# Side-chain changes in a minibinder against an anti-sigma factor antagonist

The binder covered a patch of helices and neighbouring loops on an anti-sigma factor antagonist from Micromonosporaceae. This surface mixed nonpolar leucine and valine side chains with polar serine, threonine and asparagine, and the 81-residue binder lay against it with two helices.

Target sequence: MAFDCTIERQDDRLVVVPEGDIDVASAAAMRQVLQQIMDRREYHHIDVDMRAVTFLDSSGLGMFVAAHRAATARGVALRLIEPGPVVRMVLEVTNLNEVLTGTTAQPS

Starting binder: SPALRREERRLWAKSLEKIVRAIDESAERGGRIARKLDRGADPREVRRELRRNNVEFLRAVLALKLEHQEALREARRRAAQ

Folding the sequences together gives this model.
């Protein structure tokens, strides 16, 4: 149905929590949320909690790549955190894991 | 070897450029497919087209990864001579 996203504030950091699919239908709405946060210039860290994201396609990936570039240009650290297995696979296949998460994979 | 590290960085940058292009092309195709709904297309058919587009995207990215891995192996073989 409608794109759903909650926002939690923690000092200089904002945690954005999308739910469901990030695809052609929802990517524009997510981009707009991230753009508005960056336009306020109040936060230097934006974490996008991917725990509840069940699907991520090229529309969503393109949006996150563009948002990451825009954040970097403004001195804002934008990171995807807590990716589930499906999102993790997509990020690894596309070689975007380190760019978008900044997190080292944990060895077994 | 500093020369090998420079070549590896060049290959990674080239691979990333190709992957980003594949992302952009697939997102553009997906947008065109989704806009068919505005023109009265059957929603079930649009969903099938969007899923096919995503499968083709993933296949293209996997092909690019294999190409990159082969280029890395070749560069490492040349450096070991």
């Amino acid at each position: 149905m409608a794109f759903d996203c909650t926002i939690e504030r923690q000092d200089d950091r904002l945690v954005v929590v999308p739910e469901g699919d990030i695809d052609v239908a929802s990517a524009a709405a997510m981009r707009q949320v991230l753009q508005q946060i960056m336009d306020r210039r109040e936060y230097h860290h934006i974490d996008v909690d991917m725990r509840a994201v069940t699907f991520l396609d090229s529309s969503g990936l393109g949006m996150f790549v563009a948002a990451h570039r825009a954040a970097t240009a403004r001195g804002v650290a934008l990171r995807l955190i807590e990716p589930g297995p499906v999102v993790r696979m997509v990020l690894e296949v596309t070689n975007l894991n380190e760019v978008l998460t900044g997190t080292t994979a944990q060895p077994s | 070897s500093p020369a090998l590290r420079r070549e590896e960085r060049r290959l990674w940058a080239k691979s990333l450029e190709k992957i980003v292009r594949a992302i952009d092309e697939s997102a553009e195709r997906g947008g065109r497919i989704a806009r068919k709904l505005d023109r009265g297309a059957d929603p079930r058919e649009v969903r099938r087209e969007l899923r096919r587009n995503n499968v083709e995207f993933l296949r293209a990215v996997l092909a690019l990864k294999l190409e990159h891995q082969e280029a890395l192996r070749e560069a490492r073989r040349r450096a070991a001579q």

All structures and outcomes described here were computed, and none was measured. Mutations were always in the binder, and each design was built on the incumbent, the best design up to that point.

## 1. Leu50→Met, Phe57→Tyr, Val61→Tyr

On helix 2, Leu50 had rested on target Val24, Phe57 on target Ser58 and Leu61, and Val61 on target Val93 and Thr94. Predicted affinity fell, and the starting design remained the incumbent. The variant could not be placed reliably. Crowding by Tyr61 was plausible, though inseparable from the other changes.

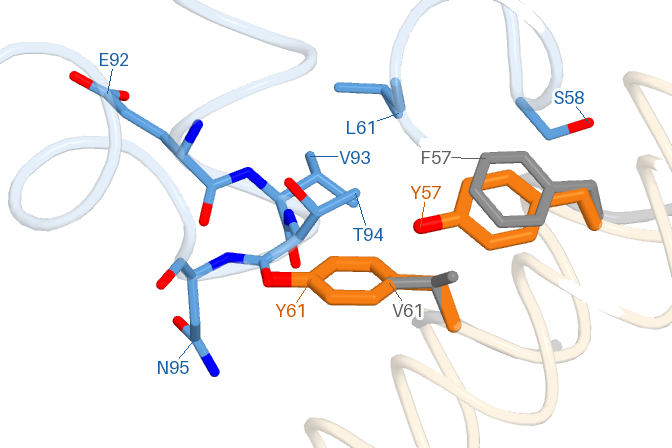
Val61→Tyr and Phe57→Tyr are overlaid on the earlier pose near target Ser58, Leu61, Val93 and Thr94, with old side chains gray, new ones orange and target residues blue. Throughout, dashed lines are the polar contacts of just the one model drawn; the text follows the consensus of the predictions, so the two can differ.

## 2. Trp12→Lys, Ile23→Trp, Phe57→Trp

Trp12 on helix 1 had touched target Asn95, while Ile23 and Phe57 shared target Ser58 and Leu61. Predicted affinity was about unchanged, and the mutations were dropped.

Lys12 found no stable partner. Trp23 hydrogen-bonded to the backbone of target Ser58 and spread onto Gly62, Val65 and Leu96, while Trp57 added target Asp57, Val90 and Thr94. Binder Arg51 and Asn54 gained polar contacts, but Ile19 and Val61 lost target Thr94. Gains and losses may have cancelled.

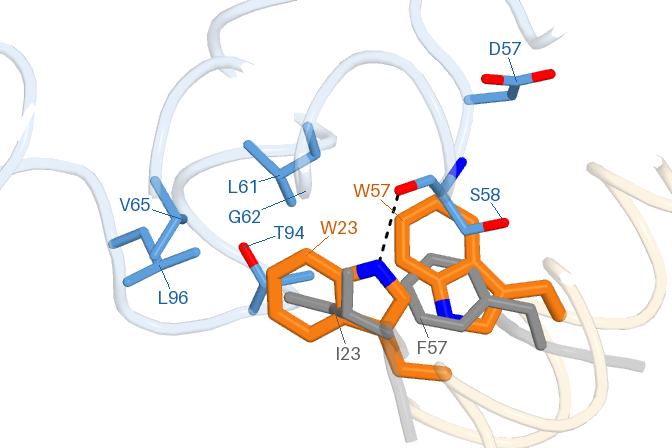
Ile23→Trp and Phe57→Trp are shown with target Ser58, Leu61, Val65 and Thr94.

## 3. Trp12→Ser, Ser26→Met, Gly31→Tyr

Along helix 1, Trp12 had lain against target Asn95, Ser26 had hydrogen-bonded to target Ser58, and Gly31 had grazed target Val24. This design was predicted to bind worse and was set aside. No dependable complex emerged, so the missing serine hydroxyl and the added bulk at position 31 were only possible causes.

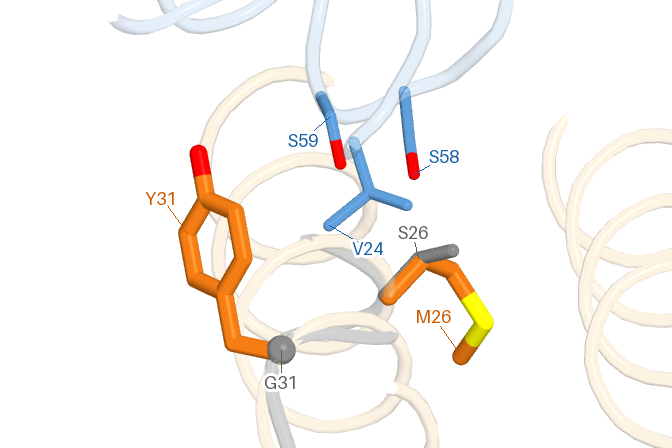
Gly31→Tyr and Ser26→Met are overlaid on the earlier pose beside target Val24, Ser58 and Ser59.

## 4. Ile19→Tyr

Ile19 on helix 1 had sat against target Thr94 and Asn95. Tyrosine was expected to reduce affinity, so isoleucine stayed. The new contacts were uncertain, but the aromatic ring may have needed more room than this site offered.

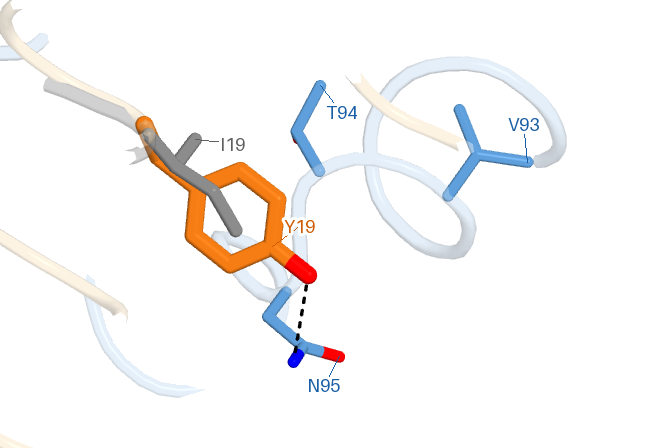
Ile19→Tyr is shown with target Val93, Thr94 and Asn95.

## 5. Gly30→Ala, Ala34→Met, Asn54→Gln

Gly30 had only brushed target Val24, which Ala34 contacted more fully. Asn54 on helix 2 had skimmed target Phe55, Asp57 and Ser58. Predicted affinity rose, and this design became the incumbent.

Ala30 and Met34 both packed against target Val24. Gln54, one methylene longer than asparagine, lay along target Phe55 and Asp57 and hydrogen-bonded to the backbone of Leu56 and Ser58. Better nonpolar cover, longer polar reach or alanine's preference for helices could each have helped.

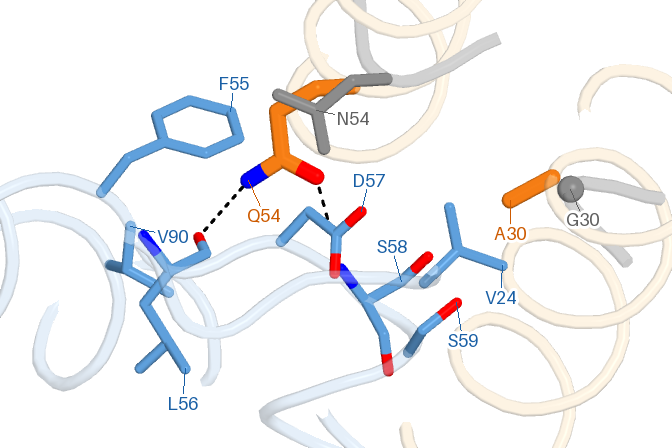
Asn54→Gln and Gly30→Ala appear with target Val24 and Phe55 through Ser59.

## 6. Ile23→Met, Gly31→Leu, Phe57→Asn

In the new incumbent, Ile23 met target Leu61, Gly31 just reached target Val24, and Phe57 covered target Ser58, Leu61 and Thr94. The combination was predicted to impair binding severely and was discarded. It gave no trustworthy pose. Trading an aromatic ring for a small amide may have removed useful packing, although either other mutation could have contributed.

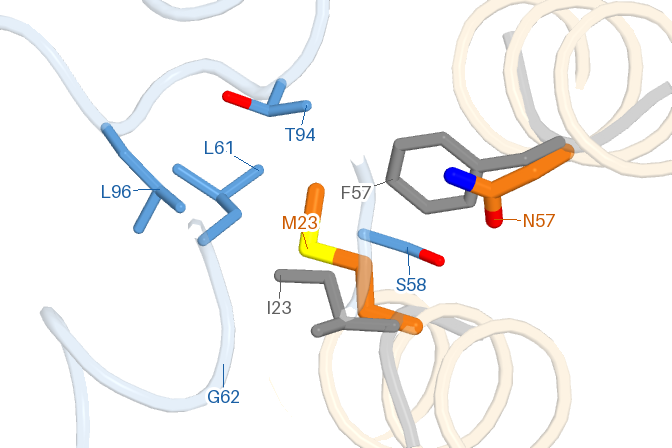
Ile23→Met and Phe57→Asn are overlaid on the earlier pose near target Ser58, Leu61 and Thr94.

## 7. Leu16→Lys, Arg51→Pro, Lys65→Arg

Leu16 had grazed target Leu96, and Arg51 had formed a salt bridge with target Asp21 while touching Phe55. Lys65 had hydrogen-bonded to the backbone of target Glu92 and leaned on Val93. Predicted affinity held roughly steady, and the incumbent stayed.

Lys16 brushed target Val99, Pro51 made no lasting contact, and Gln54 lost its bond to target Ser58. Arg65 kept the lysine's contacts and added a hydrogen bond to the backbone of target Val93. Either this offset the losses, or the lost contacts mattered little.

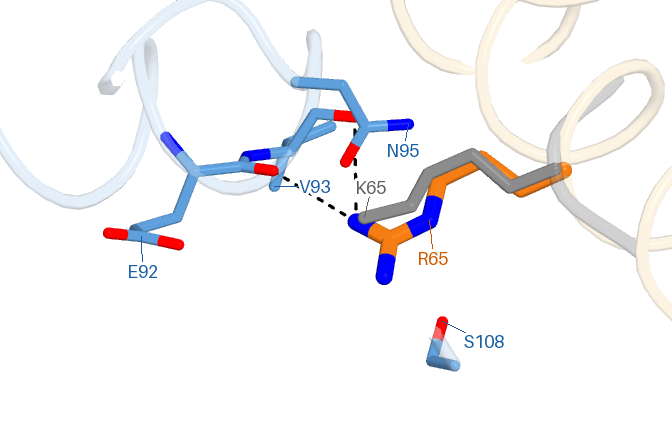
Lys65→Arg is shown with target Glu92, Val93 and Asn95.

## 8. Ile23→Leu

Ile23 on helix 1 had packed against target Leu61. With its isomer in place, predicted affinity fell sharply, and the mutation was rejected. No reliable pose was obtained. Since both residues are nonpolar and equal in size, the position of the branch probably mattered.

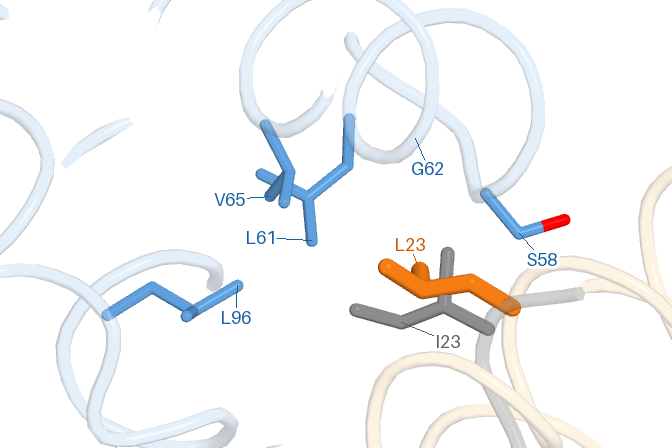
Ile23→Leu appears among target Ser58, Leu61, Gly62, Val65 and Leu96.

## 9. Ile23→His

Histidine put a polar ring where isoleucine had met target Leu61. The design was predicted to bind far worse and was not kept. Its placement was uncertain, but histidine may have supplied neither the close fit of isoleucine nor the broad nonpolar face of tryptophan.

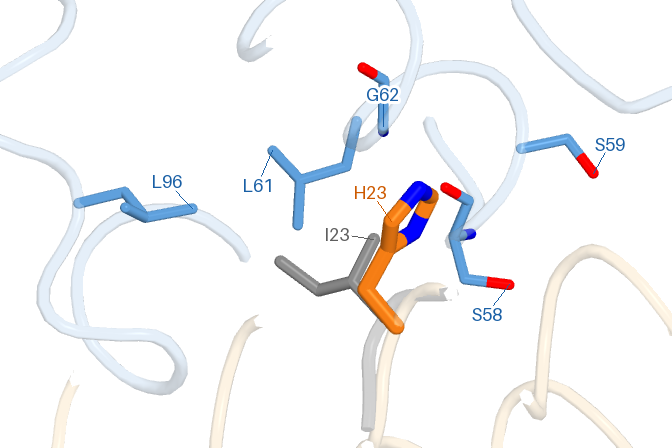
Ile23→His is overlaid on the earlier pose beside target Ser58, Leu61 and Gly62.

## 10. Val20→Met, Leu50→Val, Gln54→Ser

Val20 had lightly touched target Arg69, Leu50 had rested on target Val24, and Gln54 had engaged target Phe55 through Ser58. Little change in affinity was predicted, leaving the incumbent in place.

Met20 reached target Val65, and Val50 retained target Val24. The short Ser54 lost the backbone hydrogen bonds and only skimmed target Phe55 and Asp57. The methionine may have compensated, or those bonds may have been dispensable.

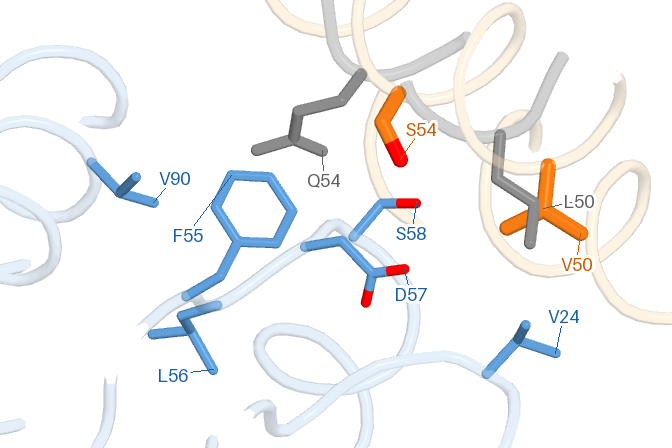
Gln54→Ser and Leu50→Val are shown with target Val24 and Phe55 through Ser58.

## 11. Ile23→Gln

A flexible amide side chain replaced the isoleucine facing target Leu61. This was expected to reduce affinity greatly, and Ile23 was retained. The complex could not be modelled with confidence, though a polar group seemed a poor partner for leucine.

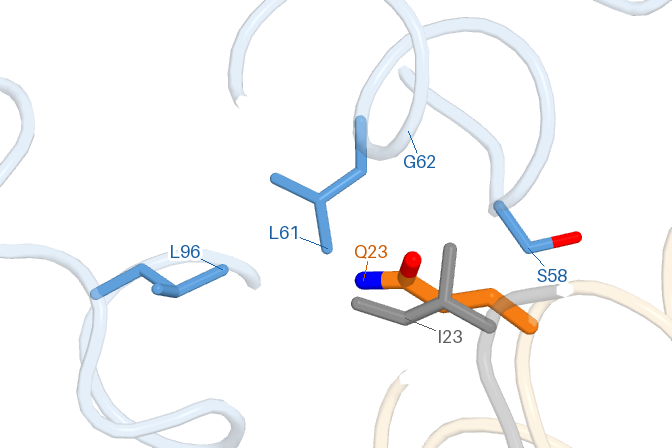
Ile23→Gln appears with target Ser58, Leu61, Gly62 and Leu96.

## 12. Val20→Ala, Gly31→Met, Lys65→Leu

Val20 and Gly31 had made glancing contact with target Arg69 and Val24, respectively, while Lys65 had engaged target Glu92 and Val93. Predicted affinity fell steeply, and the design was dropped. With no dependable pose, possible causes included crowding at position 31 and the loss of lysine's hydrogen-bond donor.

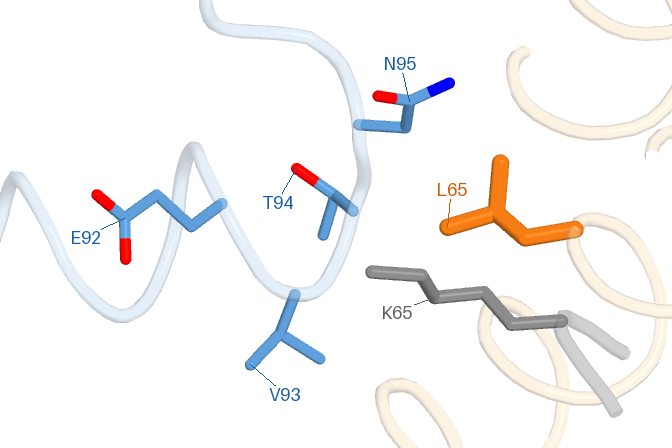
Lys65→Leu is shown with target Glu92, Val93, Thr94 and Asn95.

## 13. Lys65→Leu

Here the only residue changed was Lys65, which had bonded to the backbone of target Glu92 and touched Val93. The mutation was predicted to impair binding, so lysine stayed. Leu65 could not form that bond and scarcely reached target Val93 and Asn95. The penalty was smaller than in design 12, suggesting that Ala20, Met31 or both had added to the loss there.

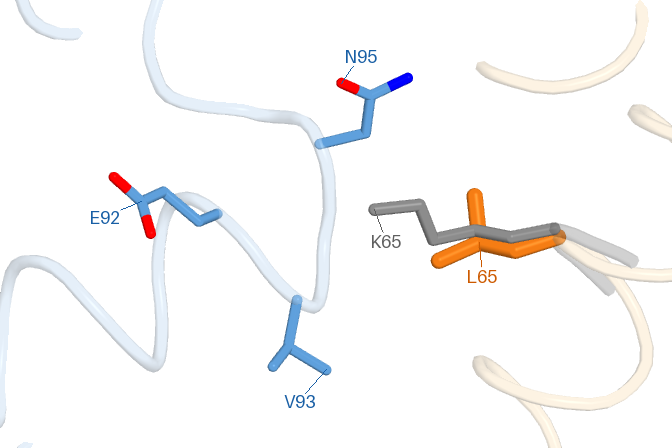
Lys65→Leu appears beside target Glu92, Val93 and Asn95.

## 14. Ile19→Val

Ile19, which had contacted target Thr94 and Asn95, was shortened by one carbon. This was expected to enhance affinity, and Val19 was carried forward. It kept target Thr94 but released Asn95, so added contact did not explain the gain. Together with the tyrosine result, this suggested limited space.

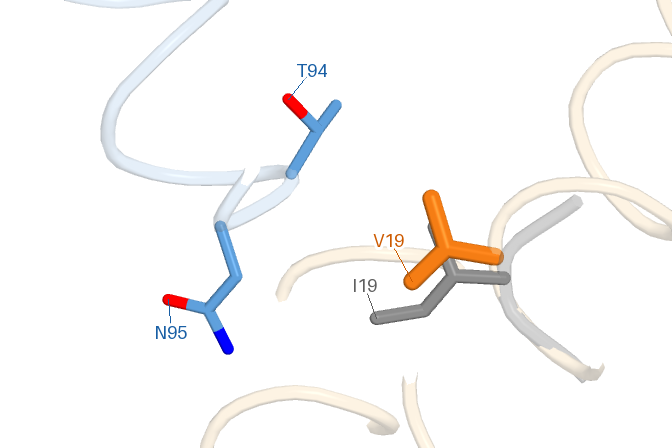
Ile19→Val is shown with target Thr94 and Asn95.

## 15. Val61→Ala

Val61 on helix 2 had pressed against target Val93 and Thr94. The alanine design was predicted to bind far better and became the incumbent.

Ala61 kept both partners. Binder Trp12 gained target Val99, and binder Leu58 gained target Met89 and Val93, while Val19 and Lys65 lost their packing against target Thr94 and Val93, respectively. The smaller, helix-favoring residue probably let the binder settle into a better fit, consistent with the suspected crowding by Tyr61.

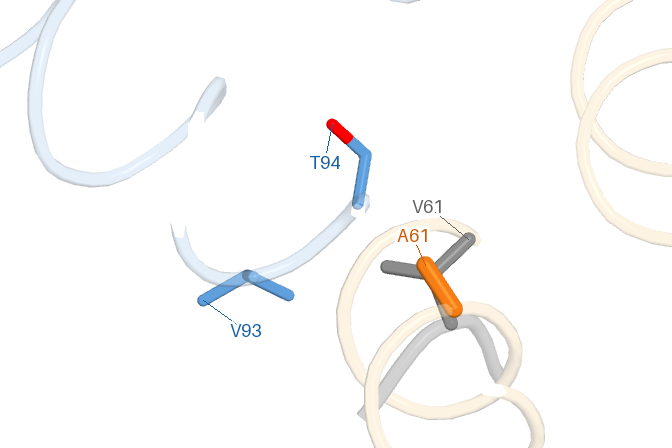
Val61→Ala appears against target Val93 and Thr94.

## 16. Ile23→Arg

A long, charged side chain replaced the isoleucine resting on target Leu61. Predicted affinity fell by a large margin, and the incumbent stood.

Arg23 touched target Ser58, Leu61 and Gly62 without forming a salt bridge. Binder Arg51 and Lys65 gained polar contacts, but Trp12, Leu58 and Ala61 lost target Val99, Val93 and Thr94, respectively. Accommodating an unpaired charge may have disturbed the wider packing.

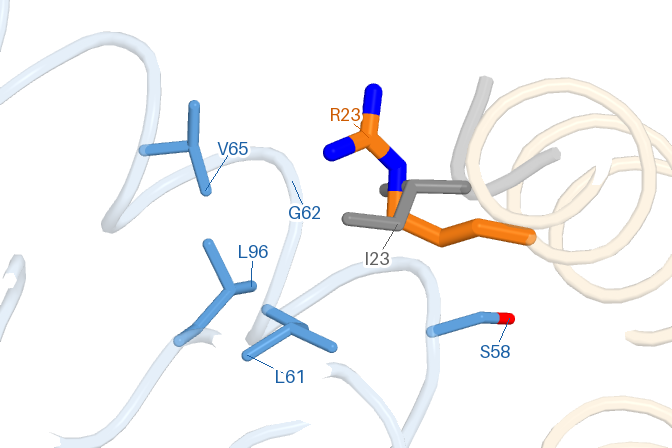
Ile23→Arg is shown with target Ser58, Leu61, Gly62, Val65 and Leu96.

## The final design and what the target favored

Design 15 was best overall and was predicted to bind far better than the start. It carried Ile19→Val, Gly30→Ala, Ala34→Met, Asn54→Gln and Val61→Ala, and its interface was modelled with confidence.

Final binder: SPALRREERRLWAKSLEKVVRAIDESAERAGRIMRKLDRGADPREVRRELRRNQVEFLRAALALKLEHQEALREARRRAAQ

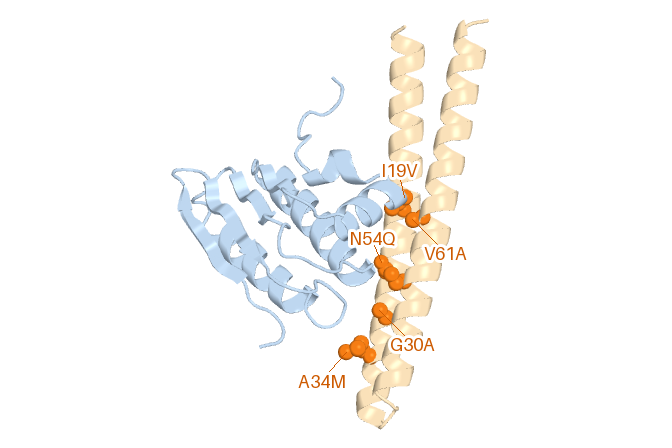
The whole final complex shows the target in pale blue, the binder in pale orange and side chains differing from the start as orange spheres.

The predictions favored small nonpolar side chains facing target Val93 through Leu96: valine at binder position 19 and especially alanine at 61. Binder Trp12, Phe57 and Leu58 supplied the surrounding packing. Position 65 favored a hydrogen-bond donor, lysine or apparently arginine, for the backbone of target Glu92.

Against target Leu61, they favored Ile23. Leucine, histidine, glutamine and arginine each cost much predicted affinity, while tryptophan was tolerated in one combination. Nonpolar Ala30, Met34 and Leu50 covered target Val24, and Ser26, the Ala27 backbone and Gln54 hydrogen-bonded to target Ser58. The benefit of Ala30, Met34 and Gln54 was shown only as a group.

The predictions argued against tyrosine at binder position 19 and leucine at 65. Less certainly, since these changes came only in combinations, they also disfavored bulk at 31 or 61 and a small polar residue at 57.